Refining a minibinder against a hemerythrin family protein

The starting design is a helical minibinder of 81 residues, aimed at a hemerythrin family protein from Rhodocyclales. Its second and third helices, along with the loop leading into the second, lie against a helical face of the target that is rich in acidic side chains. Every structure and binding outcome described here is computed rather than measured.

Target sequence: MPENFKPLQWTDELATGVDVIDKQHKMLINILNDANRCFRDRGDRELQKKVIDDLLSYTVYHFDTEEELMETSGLGDISPDDELKHIHEHRAFTGKAREYQSAVHDGNSIDYESVFSFLNGWLVNHVMGTDKKLGAFLNSK

Starting binder sequence: NPMTREEILREIRYYLSELLYVASELAEVDPSWLRTARRLRGAVNAIDESTSNEERAKLLNRIILYFIYYEEQLAEYLARQ

The two are predicted to dock like this:
């Protein structure tokens, strides 16, 4: 089985074709990889708090960008189910990420392989599926 | 019989108010819930005399879908408490 918990690498397969989204995805991967290495290497508690906080903060910022694009493009008028599915994926991820953030702030250790298998796998699946669909819609306008 | 303009607007106002209330509860967990609901309020505020009843009805249906989804998410959150 491939080891999905190791740091991700950007490939052009991930491109949605929307410049702002692709730029933010590259940054998100970098921030996720910084957090990955910190927890892999058992960084001190203050560094662990910083990297998980930075990851969640950038994730929320990025999701807000996509949701604003969905609103201004009119996706919700054409396919409200697609819009809600995309929002649901965002809320499910941030909900889980906040659980990890709280555990770190409370002094609880996290299971490095389990956490980063989830975060990496979710990101790739979301980008390759739902974000590419949004990119195709935006580029068809 | 299709809904009149005033019936649609009354339903829009009702469901938007309900959505914003549920969104404010969910915002204690994640502020993004309220930001998203406020975008729908913005779309309602953009309604004017040039907006067709078809467009109003589409917006109403969208608001109802969000309200149902938000209520489900709030119920799930409360069940875990």
């Amino acid at each position: 089985m491939p080891e999905n918990f190791k740091p991700l690498q950007w490939t052009d397969e991930l491109a949605t074709g929307v410049d702002v989204i692709d730029k933010q995805h590259k940054m998100l991967i970098n921030i996720l990889n910084d957090a990955n290495r910190c927890f892999r290497d058992r960084g001190d508690r203050e560094l662990q708090k910083k990297v998980i906080d930075d990851l969640l903060s950038y994730t929320v910022y990025h999701f807000d960008t996509e949701e604003e694009l969905m609103e201004t493009s009119g996706l919700g008028d054409i396919s409200p189910d697609d819009e809600l599915k995309h929002i649901h994926e965002h809320r499910a991820f941030t909900g889980k990420a906040r659980e990890y953030q709280s555990a770190v702030h409370d002094g609880n250790s996290i299971d490095y392989e389990s956490v980063f298998s989830f975060l990496n796998g979710w990101l790739v699946n979301h980008v390759m599926g739902t974000d590419k669909k949004l990119g195709a819609f935006l580029n068809s306008k | 019989n299709p809904m009149t303009r005033e019936e649609i607007l009354r339903e829009i106002r009702y469901y938007l108010s309900e959505l914003l209330y549920v969104a404010s509860e969910l915002a204690e967990v994640d502020p993004s819930w309220l930001r998203t609901a406020r975008r729908l309020r913005g779309a309602v505020n953009a309604i004017d005399e040039s907006t067709s009843n078809e467009e109003r009805a589409k917006l109403l249906n969208r608001i109802i879908l969000y309200f149902i989804y938000y209520e489900e998410q709030l119920a799930e959150y409360l069940a875990r408490q």

Each candidate is built from the reference, the best design so far, and compared with it. The starting design is the first reference.

The first candidate changes serine 32 to tyrosine and arginine 62 to glutamine. The binder's Ser32 makes a backbone hydrogen bond to target Arg91, while its Arg62 forms salt bridges with Glu71, Asp77 and Glu83 and rests against Gly76. Once both replacements are introduced, the design is predicted to become a far weaker binder. No reliable pose emerges, and either the added bulk or the lost charge could be responsible.

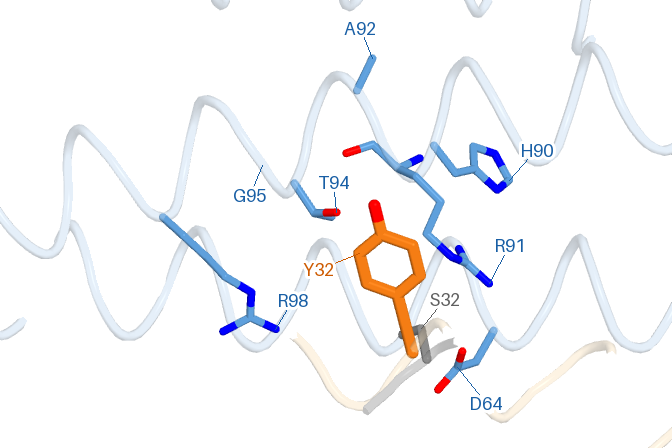
Serine 32 to tyrosine, overlaid on the reference pose near Arg91 and Thr94, with the old side chain gray, the new one orange and target residues blue. Dashes in these pictures mark polar contacts in a single prediction; the discussion ignores those that don't recur across predictions.

Next comes arginine 35 to isoleucine, at a second-helix position that forms a salt bridge with target Asp64. In this variant, the modelled interaction is strongly disfavoured. Ile35 makes no lasting contact with the target, probably because a short hydrocarbon has neither the reach nor the charge to engage the aspartate.

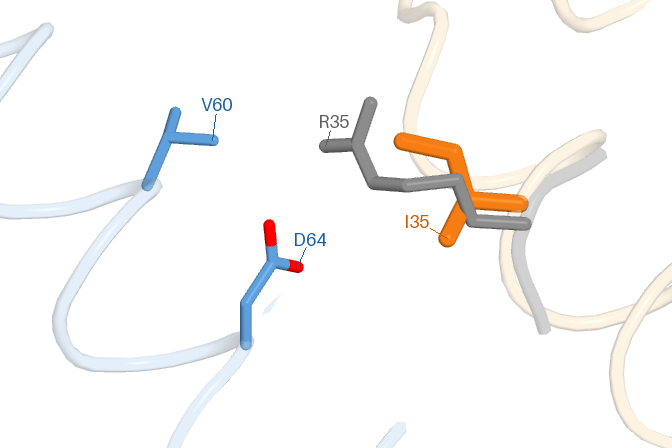
Arginine 35 to isoleucine, with target Val60 and Asp64.

Changing arginine 62 to asparagine puts a small amide in the third helix, where the arginine meets target Glu71, Asp77 and Glu83. Predicted affinity is severely compromised, and the binder cannot be placed with confidence. A short, neutral side chain presumably cannot hold these carboxylates.

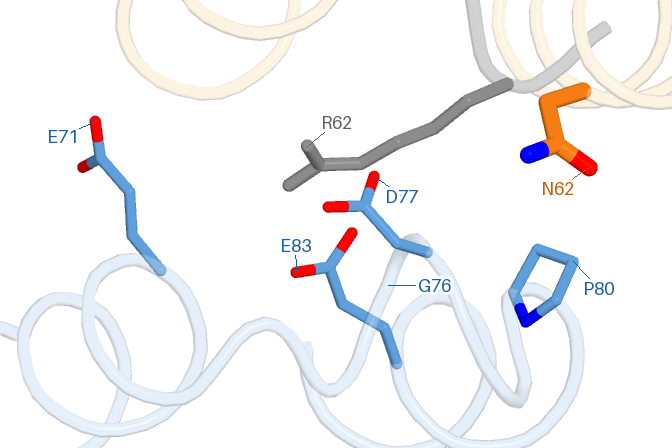
Arginine 62 to asparagine, with target Glu71, Asp77 and Glu83.

In the binder's loop, the next replacement is aspartate 30 to threonine. The aspartate hydrogen-bonds to target Thr94 and pairs with Arg98. When threonine is introduced, computed binding is greatly weakened and the pose becomes uncertain. Threonine can still form hydrogen bonds, so the missing negative charge is a plausible cause.

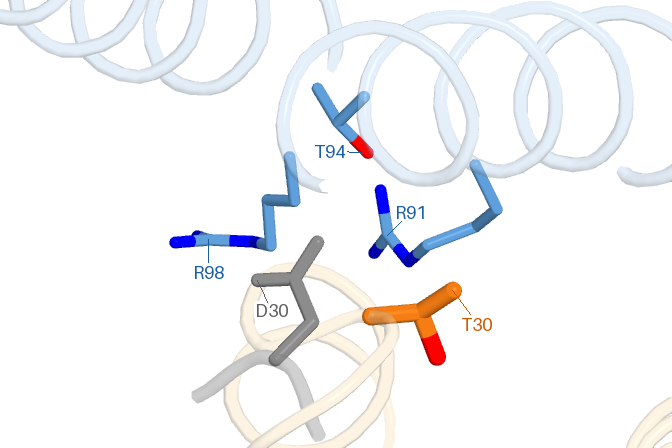
Aspartate 30 to threonine, overlaid on the reference pose beside target Arg91, Thr94 and Arg98.

Arginine 39 to serine alters a second-helix residue that forms a salt bridge with target Glu67 and lies against Glu71. With serine present, the binder's hold is expected to loosen sharply. Ser39 touches and hydrogen-bonds to Glu71, and the binder's Arg35 now leans on Glu67. However, its Thr36 loses hydrogen bonds to Glu67 and Arg91, and its Arg62 loses the bridge to Glu71. A neutral hydrogen bond seems a poor exchange for these charge pairs.

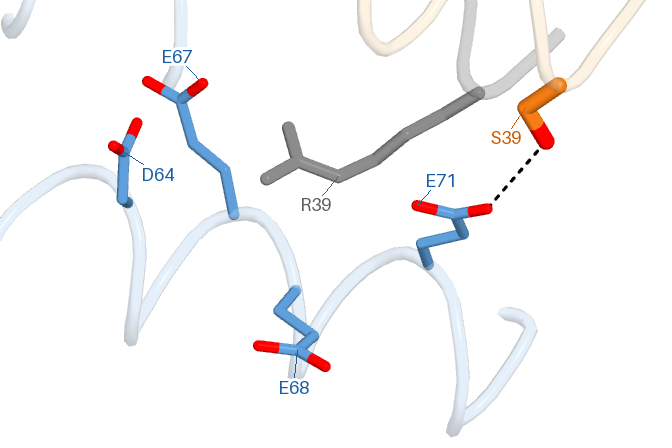
Arginine 39 to serine, with target Asp64, Glu67, Glu68 and Glu71.

Another candidate changes arginine 62 to lysine, keeping a positive charge beside target Glu71, Asp77 and Glu83. Once lysine is introduced, the design becomes a much weaker binder in the prediction, with no dependable pose. Charge alone appears insufficient, perhaps because arginine's broad guanidinium group can span carboxylates that lysine's compact tip cannot.

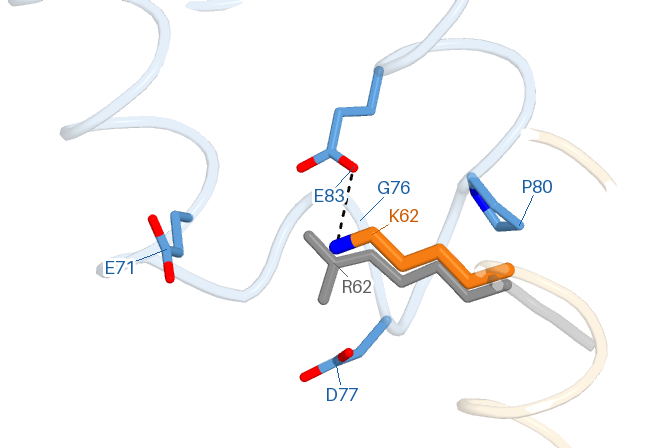
Arginine 62 to lysine, with target Glu71, Asp77 and Glu83.

Arginine 39 to phenylalanine places an aromatic ring where the arginine contacts target Glu67 and Glu71. For this variant, the interaction is predicted to be disfavoured. Phe39 lies against Glu71, and the binder gains packing from Arg35 onto Asp64 and Glu67 and from Leu65 onto Leu84. As with serine, the bridge to Glu67 disappears, along with the Thr36 hydrogen bonds and the bridge from Arg62 to Glu71. The extra packing may explain why the setback is smaller.

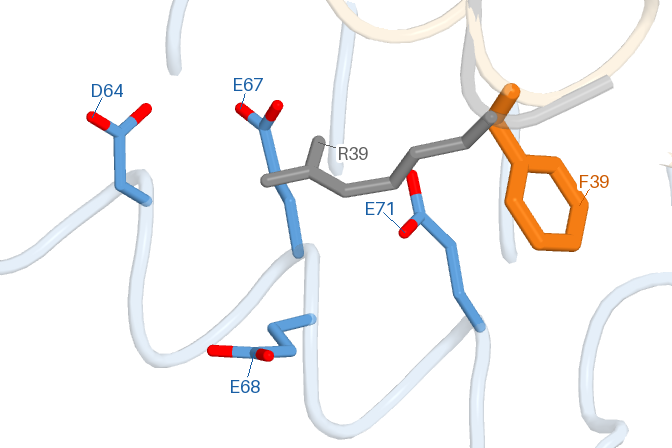
Arginine 39 to phenylalanine, with target Asp64, Glu67, Glu68 and Glu71.

Tyrosine 69 to phenylalanine removes only a hydroxyl from the third helix. The tyrosine sits against target Leu84 and His88 and hydrogen-bonds to that histidine. Computed affinity is heavily compromised. Phe69 preserves the packing but lacks the hydrogen bond, which suggests that the hydroxyl contributes a great deal.

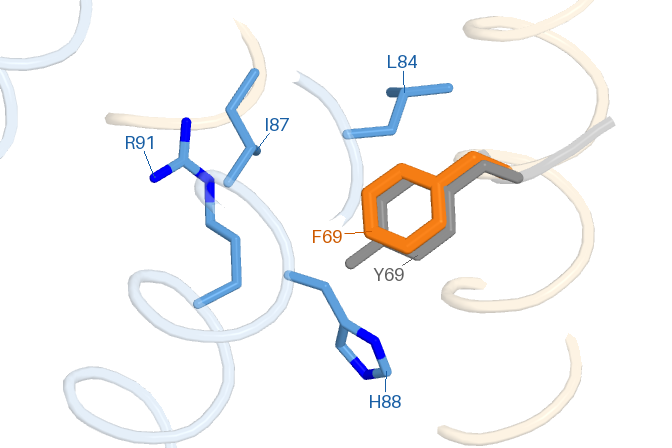
Tyrosine 69 to phenylalanine, with target Leu84, Ile87, His88 and Arg91.

The next candidate combines aspartate 30 to glutamate with arginine 62 to leucine. The aspartate engages target Thr94 and Arg98, and the arginine engages Glu71, Asp77 and Glu83. When these enter the reference, predicted binding is greatly weakened and no convincing pose is found. Leucine is an unlikely partner for acids, but its effect cannot be separated from that of lengthening residue 30.

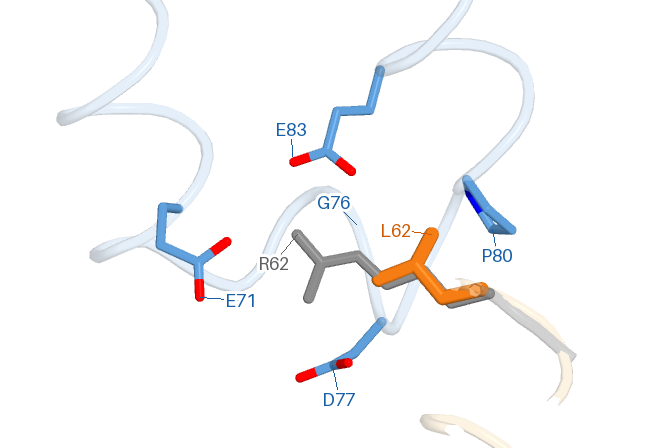
Arginine 62 to leucine, overlaid on the reference pose among target Glu71, Asp77 and Glu83.

Serine 32 to glycine is then paired with tyrosine 69 to phenylalanine, at the residues that hydrogen-bond to target Arg91 and His88 respectively. With both present, the modelled hold loosens considerably. Gly32 keeps the backbone bond, while Phe69 again packs against Leu84 and His88 without a hydrogen bond. Phenylalanine alone produces a large drop, so this says little about glycine.

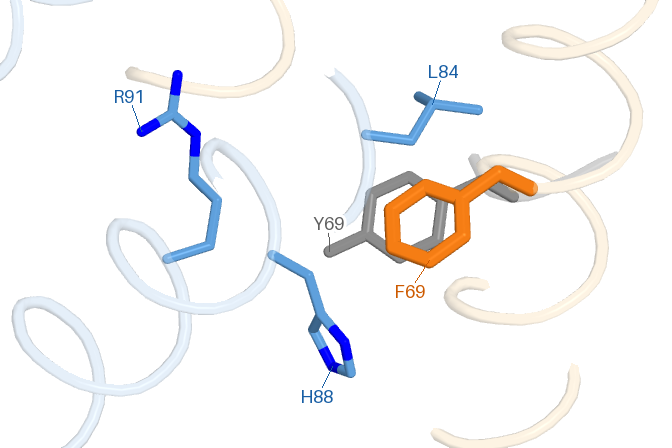
Tyrosine 69 to phenylalanine in the paired candidate, with target Leu84, His88 and Arg91.

Threonine 36 to glutamine lengthens a second-helix side chain that hydrogen-bonds to target Glu67 and Arg91. Once it is introduced, the design is predicted to become a far tighter binder, and this candidate becomes the reference. Gln36 gives up those hydrogen bonds and settles against Ile87, while the binder's Arg39 gains packing on Glu67. The longer side chain probably fills the space between the proteins better, and lacking a beta branch, it may also suit the helix.

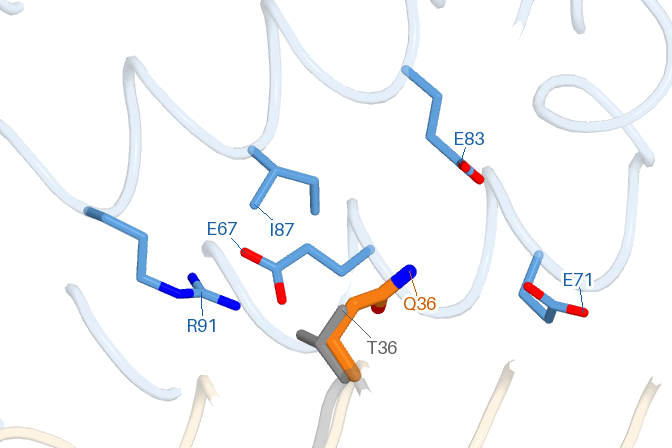
Threonine 36 to glutamine, with target Glu67, Ile87 and Arg91.

With Gln36 carried forward, the next replacement is serine 32 to asparagine, where the backbone bonds to target Arg91. In this variant, the computed interaction is strongly disfavoured. Asn32 keeps that bond, and new hydrogen bonds run from the binder's Arg35 to the Asp64 backbone, from Gln36 to Glu67, and from Arg39 to the Glu67 backbone. Yet Arg39 loses its salt bridge and packing with Glu67, and the binder's Tyr66 no longer packs against Glu83. The interface seems to shift into a poorer arrangement.

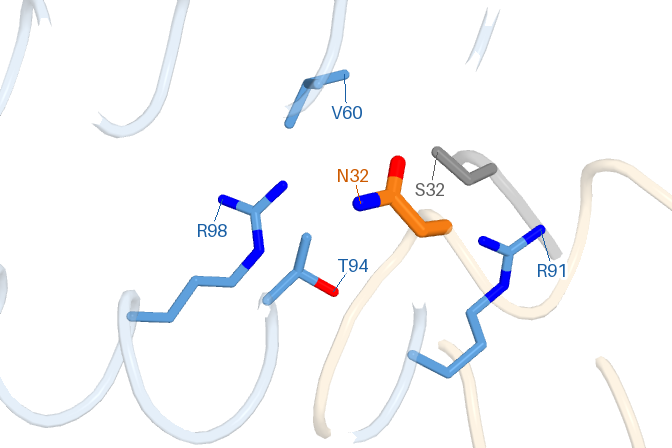
Serine 32 to asparagine, with target Val60, Arg91, Thr94 and Arg98.

Serine 32 to proline puts a rigid ring at the same contact with target Arg91, early in the second helix. Predicted affinity is severely compromised. The backbone hydrogen bond survives, so the contacts do not explain the drop.

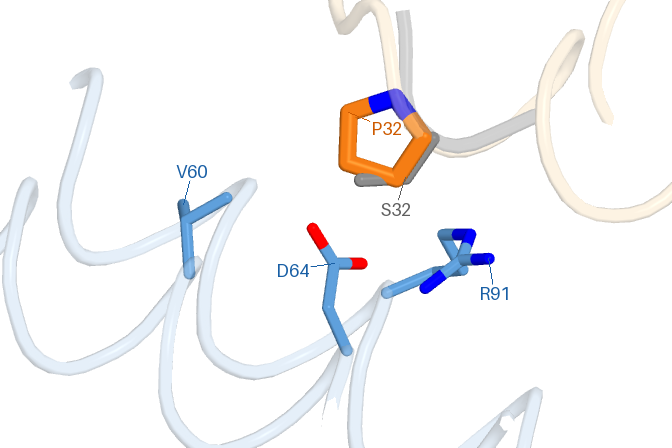
Serine 32 to proline, with target Val60, Asp64 and Arg91.

The following candidate changes glutamine 36 to lysine and tyrosine 69 to isoleucine. The glutamine rests on target Ile87, and the tyrosine meets Leu84 and His88. When both are introduced, binding is expected to be much weaker, and the pose is no longer trustworthy. Isoleucine lacks both ring and hydroxyl, while lysine could bring a like charge close to target Arg91. Either might account for the result.

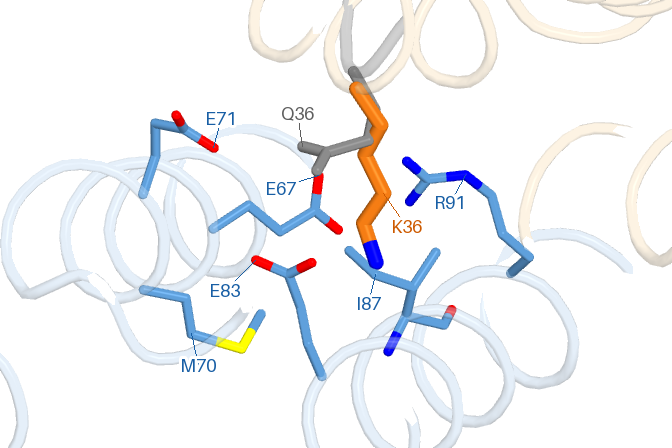
Glutamine 36 to lysine, overlaid on the reference pose near target Glu67, Ile87 and Arg91.

Tryptophan 33 to tyrosine exchanges the second-helix ring that lies against target Arg91. With tyrosine present, the predicted hold loosens sharply. Tyr33 touches the same residue, so the contacts offer no clear cause, although tryptophan's larger face may cover the arginine better.

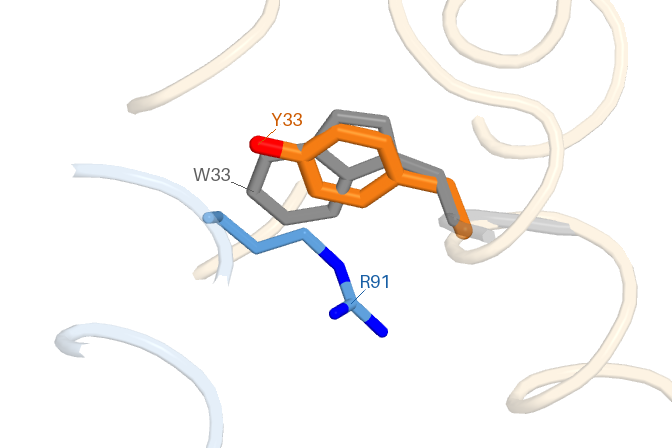
Tryptophan 33 to tyrosine, with target Arg91.

Arginine 39 to histidine comes together with arginine 62 to lysine. In the present reference, Arg39 bridges to target Asp64, Glu67 and Glu68 and packs against Glu67 and Glu71. Arg62 bridges to Glu71, Asp77 and Glu83 and touches Gly76 and Pro80. Once both are replaced, the model gives a far weaker binder. His39 keeps only the packing on Glu71. Lys62 pairs with Asp77 and Glu83 and both touches Gly76 and bonds to its backbone, but misses Glu71 and Pro80. Elsewhere in the binder, Arg35 packs against Glu67, Gln36 bonds to Glu67 and Arg91, and Tyr66 loses its packing on Glu83. The thinner network of salt bridges probably outweighs the gains.

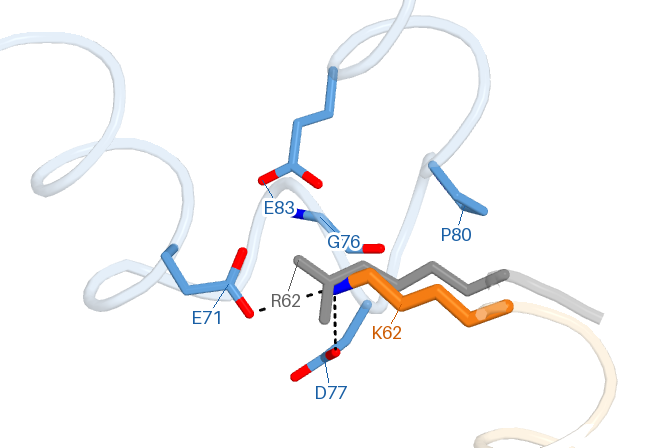
Arginine 62 to lysine in the paired candidate, with target Glu71, Gly76, Asp77 and Glu83.

Valine 22 to isoleucine is combined with tyrosine 66 to histidine. The valine, in the first helix, has no consistent target contact. The tyrosine, in the third, lies against target Glu83 and Leu84 and hydrogen-bonds to Glu83. For this variant, the interaction is predicted to be favoured, and both replacements pass into the reference. Ile22 also makes no stable contact, and His66 keeps the packing without the hydrogen bond. The contacts do not account for the gain, which could come from the smaller ring's fit or from packing within the binder.

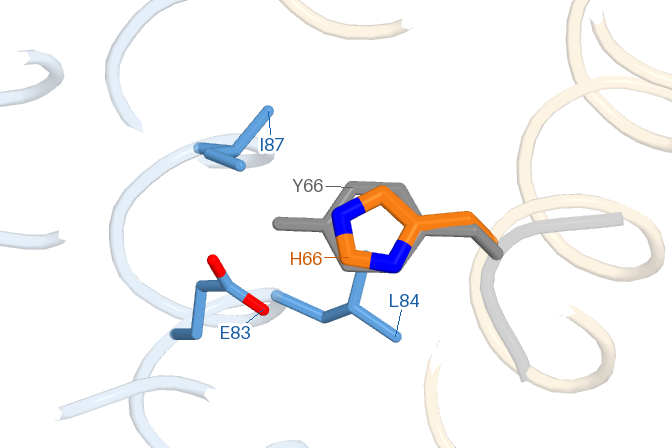
Tyrosine 66 to histidine, with target Glu83, Leu84 and Ile87.

Arginine 41 to glutamine removes a charge from a second-helix position that does not regularly touch the target. Computed affinity is essentially unaltered, and the reference keeps its arginine. Gln41 likewise stays clear of the target, suggesting that positive charge matters mainly where it meets an acidic partner.

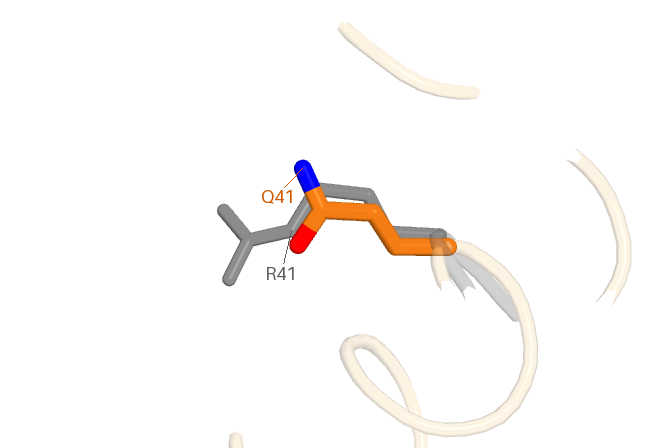
Arginine 41 to glutamine, with no target residue near enough to be drawn.

Tryptophan 33 to tyrosine returns alongside leucine 65 to lysine. The tryptophan lies against target Arg91, and the leucine, in the third helix, against Pro80. When the pair is introduced into the reference, predicted binding is weakened. Both contacts persist, Lys65 adds a salt bridge to Asp81, and the binder's His66 trades packing on Glu83 for a hydrogen bond to it. Tyr33 is the likelier cause, given its earlier result, but the value of lysine alone remains unknown.

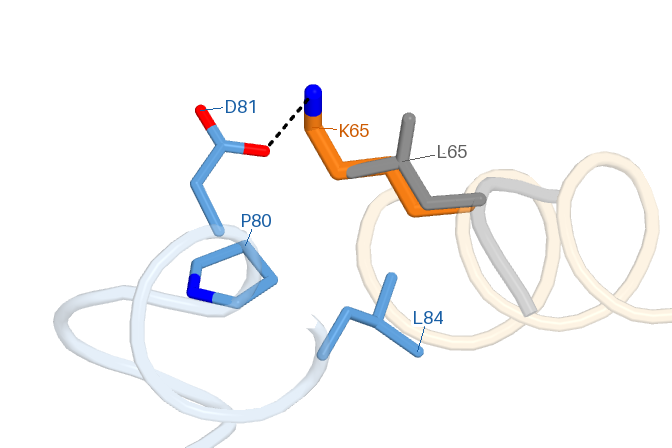
Leucine 65 to lysine, with target Pro80, Asp81 and Leu84.

The best design overall carries valine 22 to isoleucine, threonine 36 to glutamine and tyrosine 66 to histidine. It is predicted to bind far better than the starting design, with a confidently modelled interface.

Final binder sequence: NPMTREEILREIRYYLSELLYIASELAEVDPSWLRQARRLRGAVNAIDESTSNEERAKLLNRIILHFIYYEEQLAEYLARQ

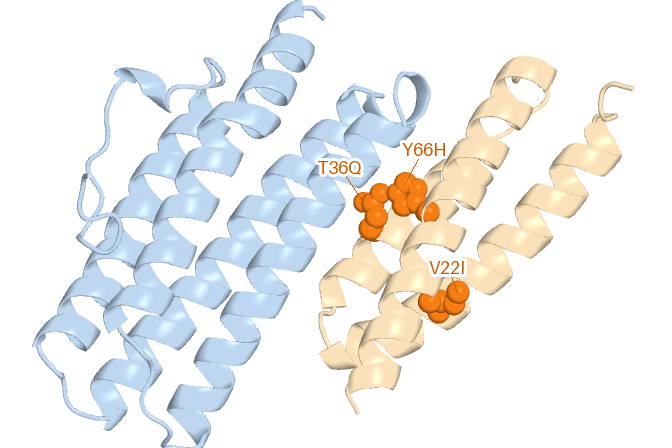
The final complex, with the target pale blue, the binder pale orange and the side chains that differ from the start shown as orange spheres.

Against this target, the predictions favour arginines facing the acidic surface: binder position 35 toward Asp64, position 39 toward Asp64, Glu67 and Glu68, and position 62 toward Glu71, Asp77 and Glu83. Around the target's basic residues, they favour aspartate at 30 for Arg98 and Thr94, and serine at 32 and tryptophan at 33 for Arg91. They also favour glutamine at 36 reaching Ile87, and tyrosine at 69 offering both a ring and a hydroxyl to His88. Leucine at 65 covers Pro80, and histidine at 66 fits against Glu83 and Leu84, though its advantage is seen only together with isoleucine at 22.

The predictions argue against neutralising the interface charges, substituting lysine at 62, shrinking the ring at 33, placing asparagine or proline at 32, or removing the hydroxyl at 69. They also caution against judging a replacement by its hydrogen bonds alone, since both gains here come with the loss of such bonds while the salt bridges stay in place.